Researcher: The target is the flagellar basal body rod protein FlgB from Bacillota: MIGRDLAARIVEQAIDAASLRQRVLANNLANAMTPGFKRSRVDFETELARALAKGGDPDQVRPTVVRETDSIGRPDGNNVDVEAESVKMAANQIWYAALTRQINDHFDRLRMVITEGRR

The starting minibinder is: MSFKELLEEDLQKYVDIAKKNPSLKGEVEALRQDHYNAVKLVLEQESWTPLPPDETEEERKKRRKKILDTVNKIVEFYRKELNQ

This is the structural model for those sequences.
Amino acid sequence: MIGRDLAARIVEQAIDAASLRQRVLANNLANAMTPGFKRSRVDFETELARALAKGGDPDQVRPTVVRETDSIGRPDGNNVDVEAESVKMAANQIWYAALTRQINDHFDRLRMVITEGRR
Amino acid sequence: MSFKELLEEDLQKYVDIAKKNPSLKGEVEALRQDHYNAVKLVLEQESWTPLPPDETEEERKKRRKKILDTVNKIVEFYRKELNQ
């Protein structure tokens, strides 16, 4: 039975969080001119690290979307900074690619070990 | 199961495979290292997230180091079992 091992499960969860983060950041940018809009962020990696430090089950950690209402914003109440959000999107794209590369390489190794181990 | 127990279960399976199939030793070592790298990648991304109110930057660094050190010790333990 080929199951996902712990490394795959951690990276797959991180990929899911990064995918959600890209959509959240895109929504922030789409509302850069919407009066009163407050940007959101995705929290995942800190909560995963906390679970790991306590020895808990990492599979129980899920990403959450948090609205940032405390930030100083423009007079219309909108706190979106287009340059900052654009930088965050670019960084998240690079991170998503790194995670995807890690998981693909990992599955290639698993496939080799299982295929060759059957011989 | 705890994180440590889950990690040990995975790594023991890989050691067992490599002992039965010595030609896979290199690939098994890469799989064990992937567990360390998976945790490291997640912790590196964590640096983009604001600190929790009840955790200082020093505490965050200690927690991250403890996690990486723990994972590395388990990986090295099972690597040594592979060489026996």

Every structure and effect described here comes from computational prediction, not measurement.

The first swap is Y to R at position 14, where the tyrosine hydrogen-bonds to target D5 and rests against target L110. Does it weaken predicted binding?

Modeller: No, predicted binding is about equal. Arginine forms a salt bridge with target D5 but loses the leucine contact, perhaps an even trade. The starting sequence remains the working design.

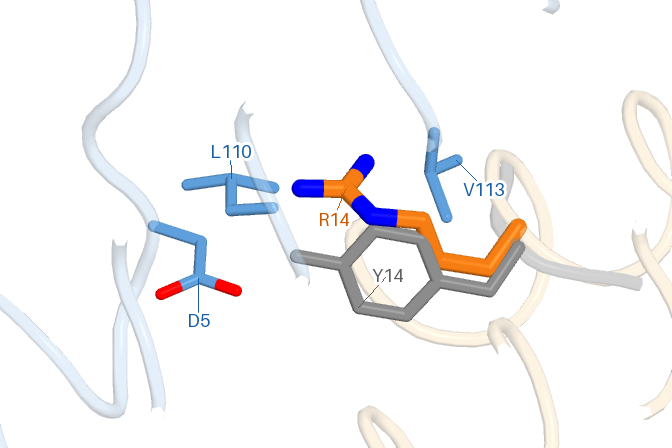
Y to R at position 14, old side chain gray and new orange, with target D5, L110 and V113 blue. Here and below, any dashes link polar atoms that lie close in one sampled model; the text follows the consensus of the predictions, so the two can differ.

Researcher: Take E to F at position 27, which touches target M112, with V to F at position 39, which grazes target I10 and L52. Would one anticipate weaker binding?

Modeller: Yes, far weaker binding is anticipated, with no reliable placement of the binder. Either ring might crowd the interface, but their effects can't be separated.

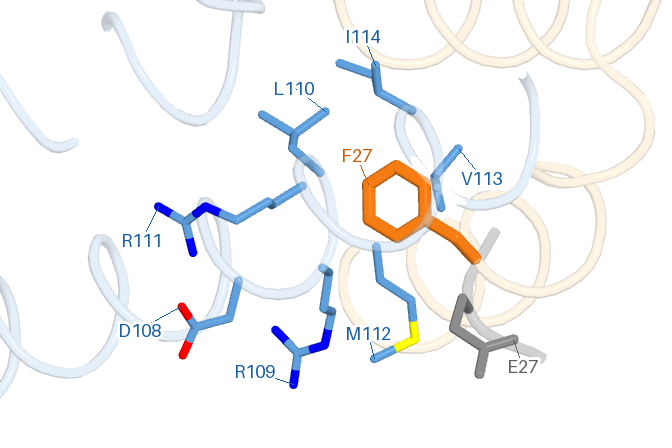
E to F at position 27, overlaid on the earlier pose near target R109 and M112.

Researcher: Binder D10 lies against the like-charged target D5 and hydrogen-bonds to target L6's backbone; binder Q45 touches target E45 and W95. Does D to N at position 10 with Q to V at position 45 improve binding?

Modeller: No, predicted binding falls sharply. The pose is too uncertain to show which swap is responsible.

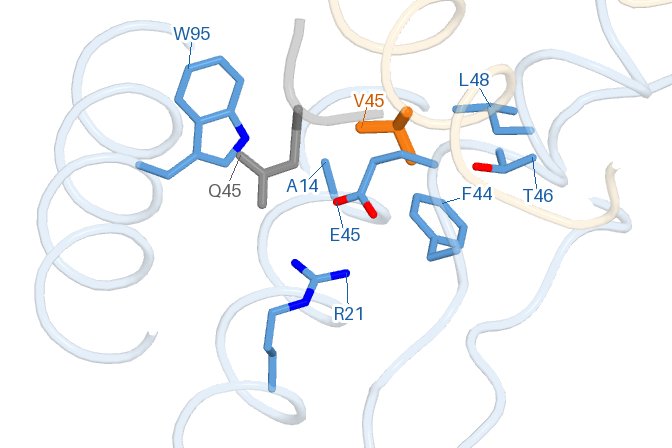
Q to V at position 45, overlaid on the earlier pose near target E45 and W95.

Researcher: Does H to R at position 35, which sits against target L6 and A7, make the binder less effective?

Modeller: Yes, far less effective in the prediction, and no dependable pose emerges. A long, charged side chain may fit poorly against that nonpolar patch.

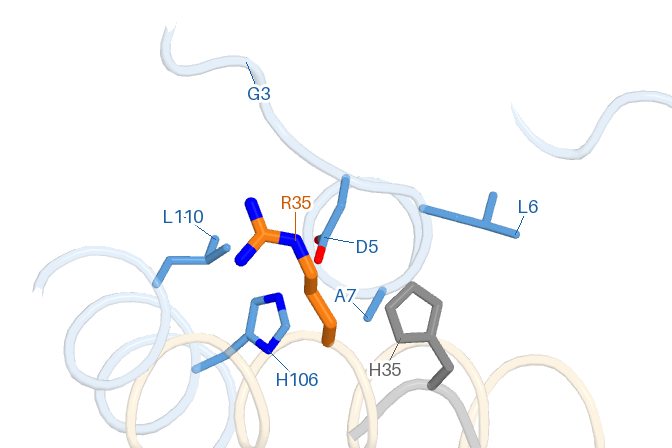
H to R at position 35, overlaid on the earlier pose near target L6 and A7.

Researcher: Binder D34 hydrogen-bonds to target H106 and salt-bridges target R109, while binder L43 touches target A49. Should D to Q at position 34 with L to W at position 43 bind less well?

Modeller: Yes, much weaker binding is expected. The binder sits differently, its glutamine just brushing target E45 and its tryptophan target Q102. Tryptophan may be too bulky for the original site.

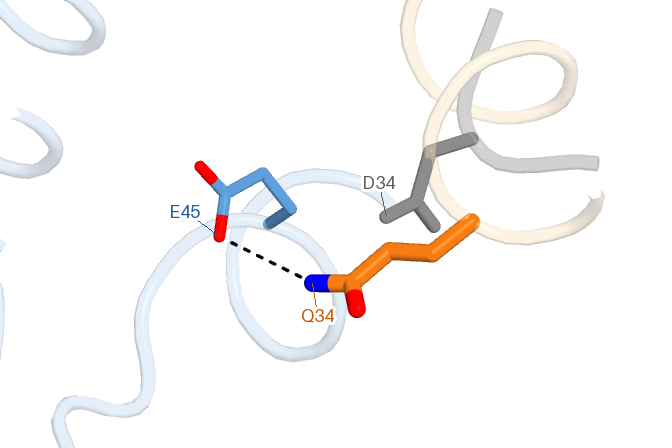
D to Q at position 34 near target E45, with the old binder overlaid on the variant's pose.

Researcher: Compared with the working design, does A to L at position 38, next to target A7, improve binding?

Modeller: No, computed binding is on a par. Leucine keeps target A7 and reaches target V11, Q102 and H106, while binder F3 loses target L6. There seems to be room here, but little reward for filling it.

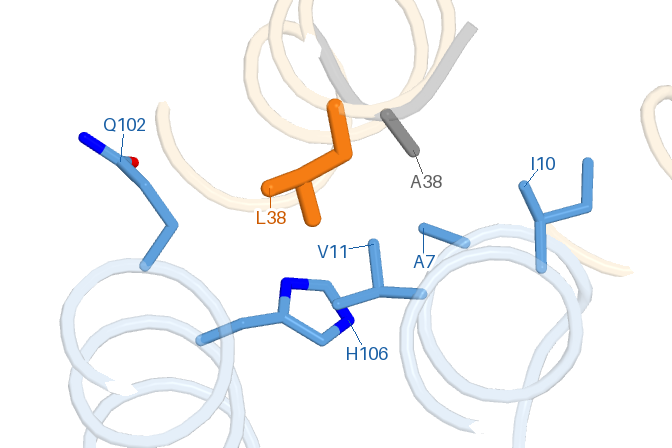
A to L at position 38, with target A7, V11, Q102 and H106.

Researcher: Does T to Q at position 49, a loop site skimming target E45 and T46, make binding less effective?

Modeller: No, it is predicted to be more effective, and this becomes the working design. Glutamine lightly touches target R21, V42 and E45. Binder D34 gains a hydrogen bond involving backbone with target Q102, which binder L41 no longer contacts. A subtle resettling may help, though these contacts don't clearly explain the gain.

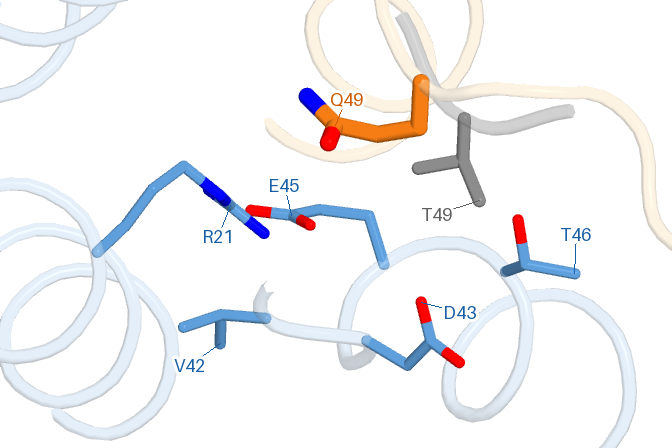
T to Q at position 49, with target R21, V42, E45 and T46.

Researcher: Binder V39 grazes target I10 and L52; binder E46 touches target E45 and hydrogen-bonds to target T46. Would one anticipate weaker binding from V to L at position 39 with E to Q at position 46?

Modeller: Yes, weaker binding is anticipated. Leucine settles against target I10 and glutamine keeps the old contacts, but binder F3 shifts, binder D34 loses its bond to target Q102, and binder V42 leaves target E45. Those disturbances may outweigh the added packing.

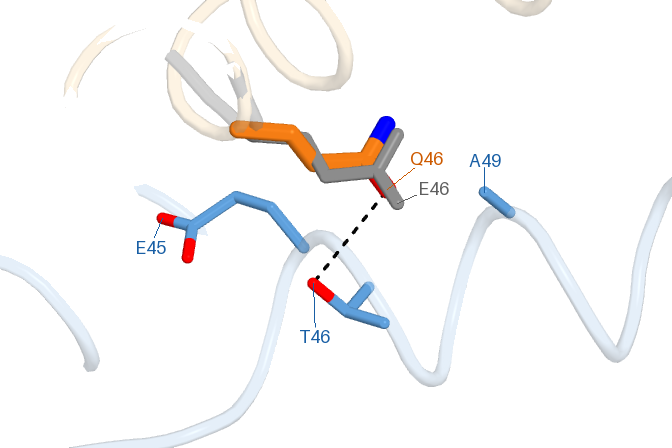
E to Q at position 46, with target E45, T46 and A49.

Researcher: Next is D to Y at position 34, which bonds to target Q102, H106 and R109, with L to M at position 43, against target A49. Does binding improve?

Modeller: No, modelled binding declines steeply, without a trustworthy pose. Lost polar bonds, the ring's bulk or altered packing at target A49 could each contribute.

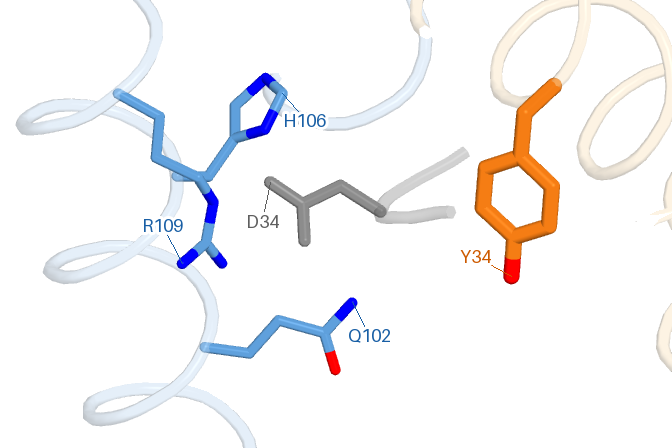
D to Y at position 34, overlaid on the earlier pose near target Q102, H106 and R109.

Researcher: Binder F3 nestles against target L6, L52 and G55, bonding backbone to backbone with the glycine; binder K66 hardly reaches target A53. Does F to L at position 3 with K to R at position 66 impair binding?

Modeller: Yes, predicted binding is far poorer. Leucine only brushes target Q102, arginine finds no stable partner, and binder D34, L41 and W48 each lose a contact. The ring may be an anchor, though neither swap is isolated.

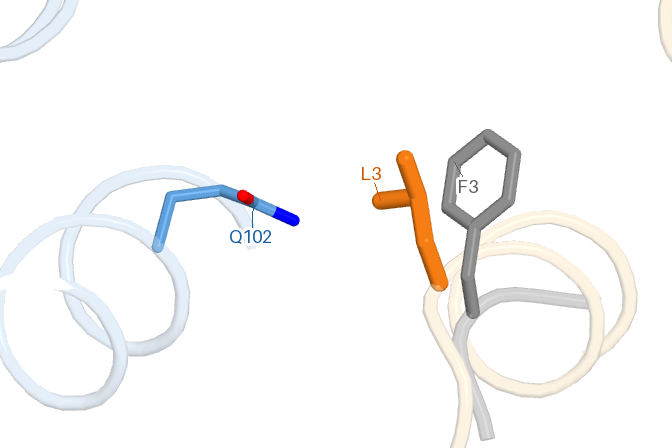
F to L at position 3 near target Q102, with the old binder overlaid on the variant's pose.

Researcher: Consider E to T at position 27, beside target M112, with Q to I at position 45, which hydrogen-bonds to target E45 and touches target W95. Would one expect weaker binding?

Modeller: No, better binding is expected, and both swaps join the working design. Each keeps its neighbours, with threonine adding target R109 and isoleucine target L99, though the glutamine's hydrogen bond goes. Binder K66 gains a hydrogen bond to target A53's backbone, while binder E55 loses its salt bridge to target R50. Isoleucine plausibly suits the nonpolar patch at target W95 and L99, but the credit belongs to the pair.

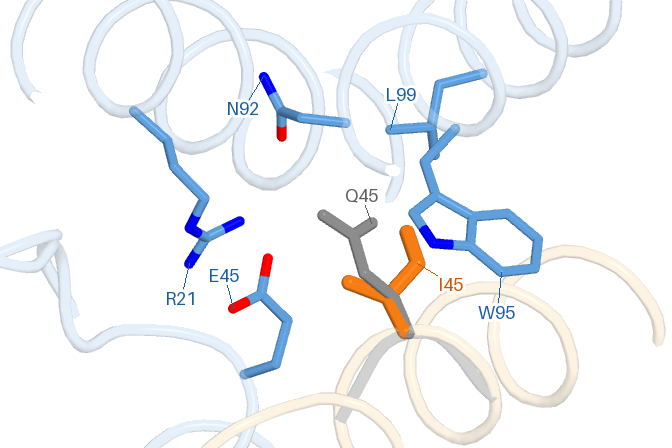
Q to I at position 45, with target E45, W95 and L99.

Researcher: Binder L31 lies against target H106, R109 and L110, and binder E46 against target E45 and T46. Does L to V at position 31 with E to L at position 46 improve on the working design?

Modeller: No, predicted binding drops greatly and the placement becomes uncertain. Valine may leave a gap, or leucine may suit its polar neighbours poorly.

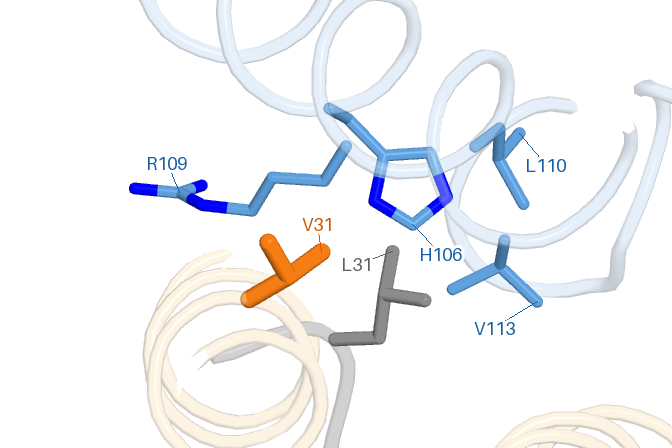
L to V at position 31, overlaid on the earlier pose near target H106, R109 and L110.

Researcher: Now take F to Y at position 3, against target L6, L52 and G55, with P to E at position 50, grazing target R41 and T46. Is this design less effective?

Modeller: No, it is predicted to be about equally effective. Tyrosine keeps target L6 and L52, adds target P58 and moves the backbone bond to target G56, so either ring seems to fit. Glutamate lands near the like-charged target E68. Neither swap is kept.

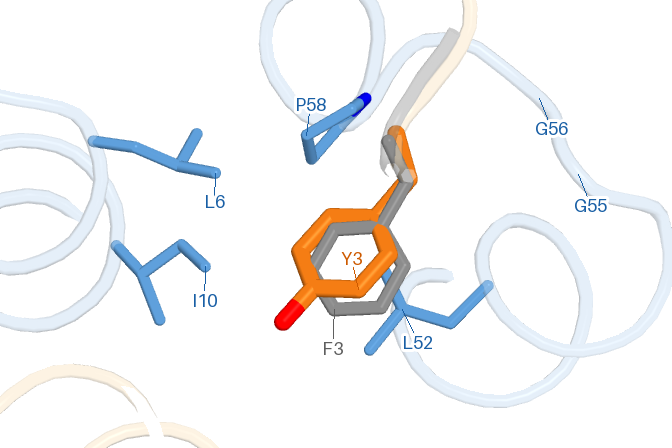
F to Y at position 3, with target L6, L52, G56 and P58.

Researcher: Would one anticipate weaker binding from D to Q at position 34 alone, given the aspartate's hydrogen bond to target H106 and salt bridge to target R109?

Modeller: No, comparable binding is anticipated. Glutamine keeps the hydrogen bond and binder H35 picks up target D5, so the salt bridge appears dispensable. That casts suspicion on the tryptophan at binder position 43 in the earlier pairing, although the working design has since changed.

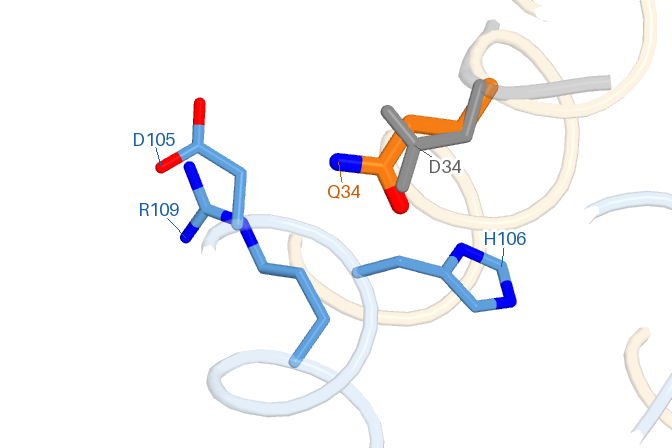
D to Q at position 34, with target D105, H106 and R109.

Researcher: Does L to I at position 6, which touches the target's own L6, improve binding?

Modeller: No, modelled binding is about level. Isoleucine holds the same contact, probably because its size and greasiness are similar, and binder H35 adds target D5.

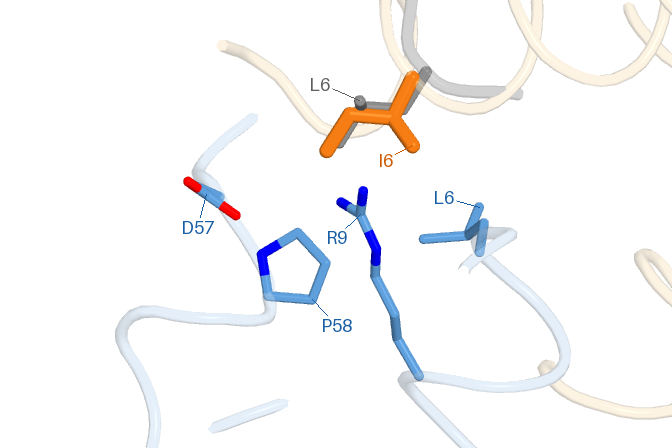
L to I at position 6, with target L6, R9 and P58.

Researcher: Does I to V at position 17, resting on target V113, make the binder less effective?

Modeller: No, predicted binding is much the same. Valine still reaches target V113, suggesting the extra carbon matters little, and binder N21 gains a hydrogen bond to target E116's backbone. The working design stands.

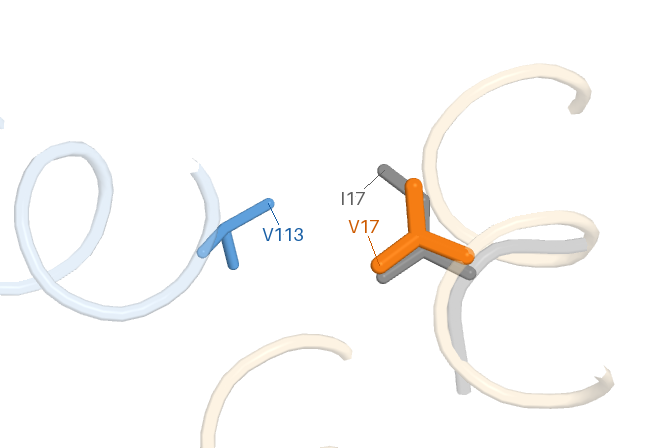
I to V at position 17, with target V113.

Researcher: Binder M1 skims target D57, and binder W48 lies on target A91 and W95. Would one expect weaker binding from M to D at position 1 with W to Y at position 48?

Modeller: Yes, far weaker binding is expected. The binder adopts another pose, where neither new residue holds a consistent contact. Losing tryptophan's broad surface may matter, as might placing an acid near target D57.

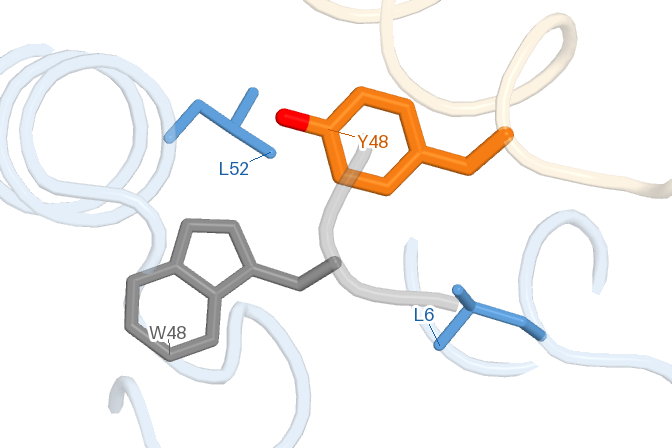
W to Y at position 48 with target L6 and L52, the old binder overlaid on the variant's pose.

Researcher: Which design is best overall?

Modeller: The one carrying E to T at position 27, Q to I at position 45 and T to Q at position 49. It has a confidently modelled interface and far better predicted binding than the start: MSFKELLEEDLQKYVDIAKKNPSLKGTVEALRQDHYNAVKLVLEIESWQPLPPDETEEERKKRRKKILDTVNKIVEFYRKELNQ

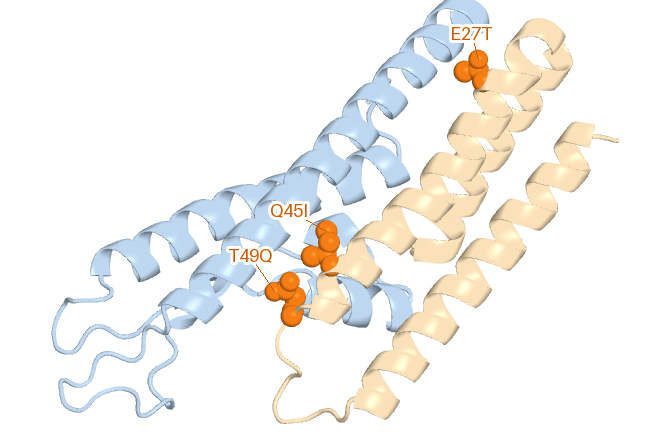
The final complex, target pale blue and binder pale orange, with changed side chains as orange spheres.

Researcher: What does this target want from a binder?

Modeller: The predictions favor broad nonpolar packing: binder F3, L6 and L7 around target L6; binder I17, L24 and L31 along target L110 and V113; binder L41, I45 and W48 across target A91, W95 and L99; and binder L43 and I67 against target A49. Among polar contacts, the best design pairs binder D54 with target R50, and either aspartate or glutamine at position 34 can bond to target H106.

They also favor an aromatic ring at binder position 3, glutamine at 49, and threonine at 27 together with isoleucine at 45. Positions 6, 17 and 38 tolerate the aliphatic swaps tried. They disfavor arginine at 35 and, less certainly because the swaps come in pairs, larger residues at 39, smaller ones at 31 or 48, and replacing leucine at 43.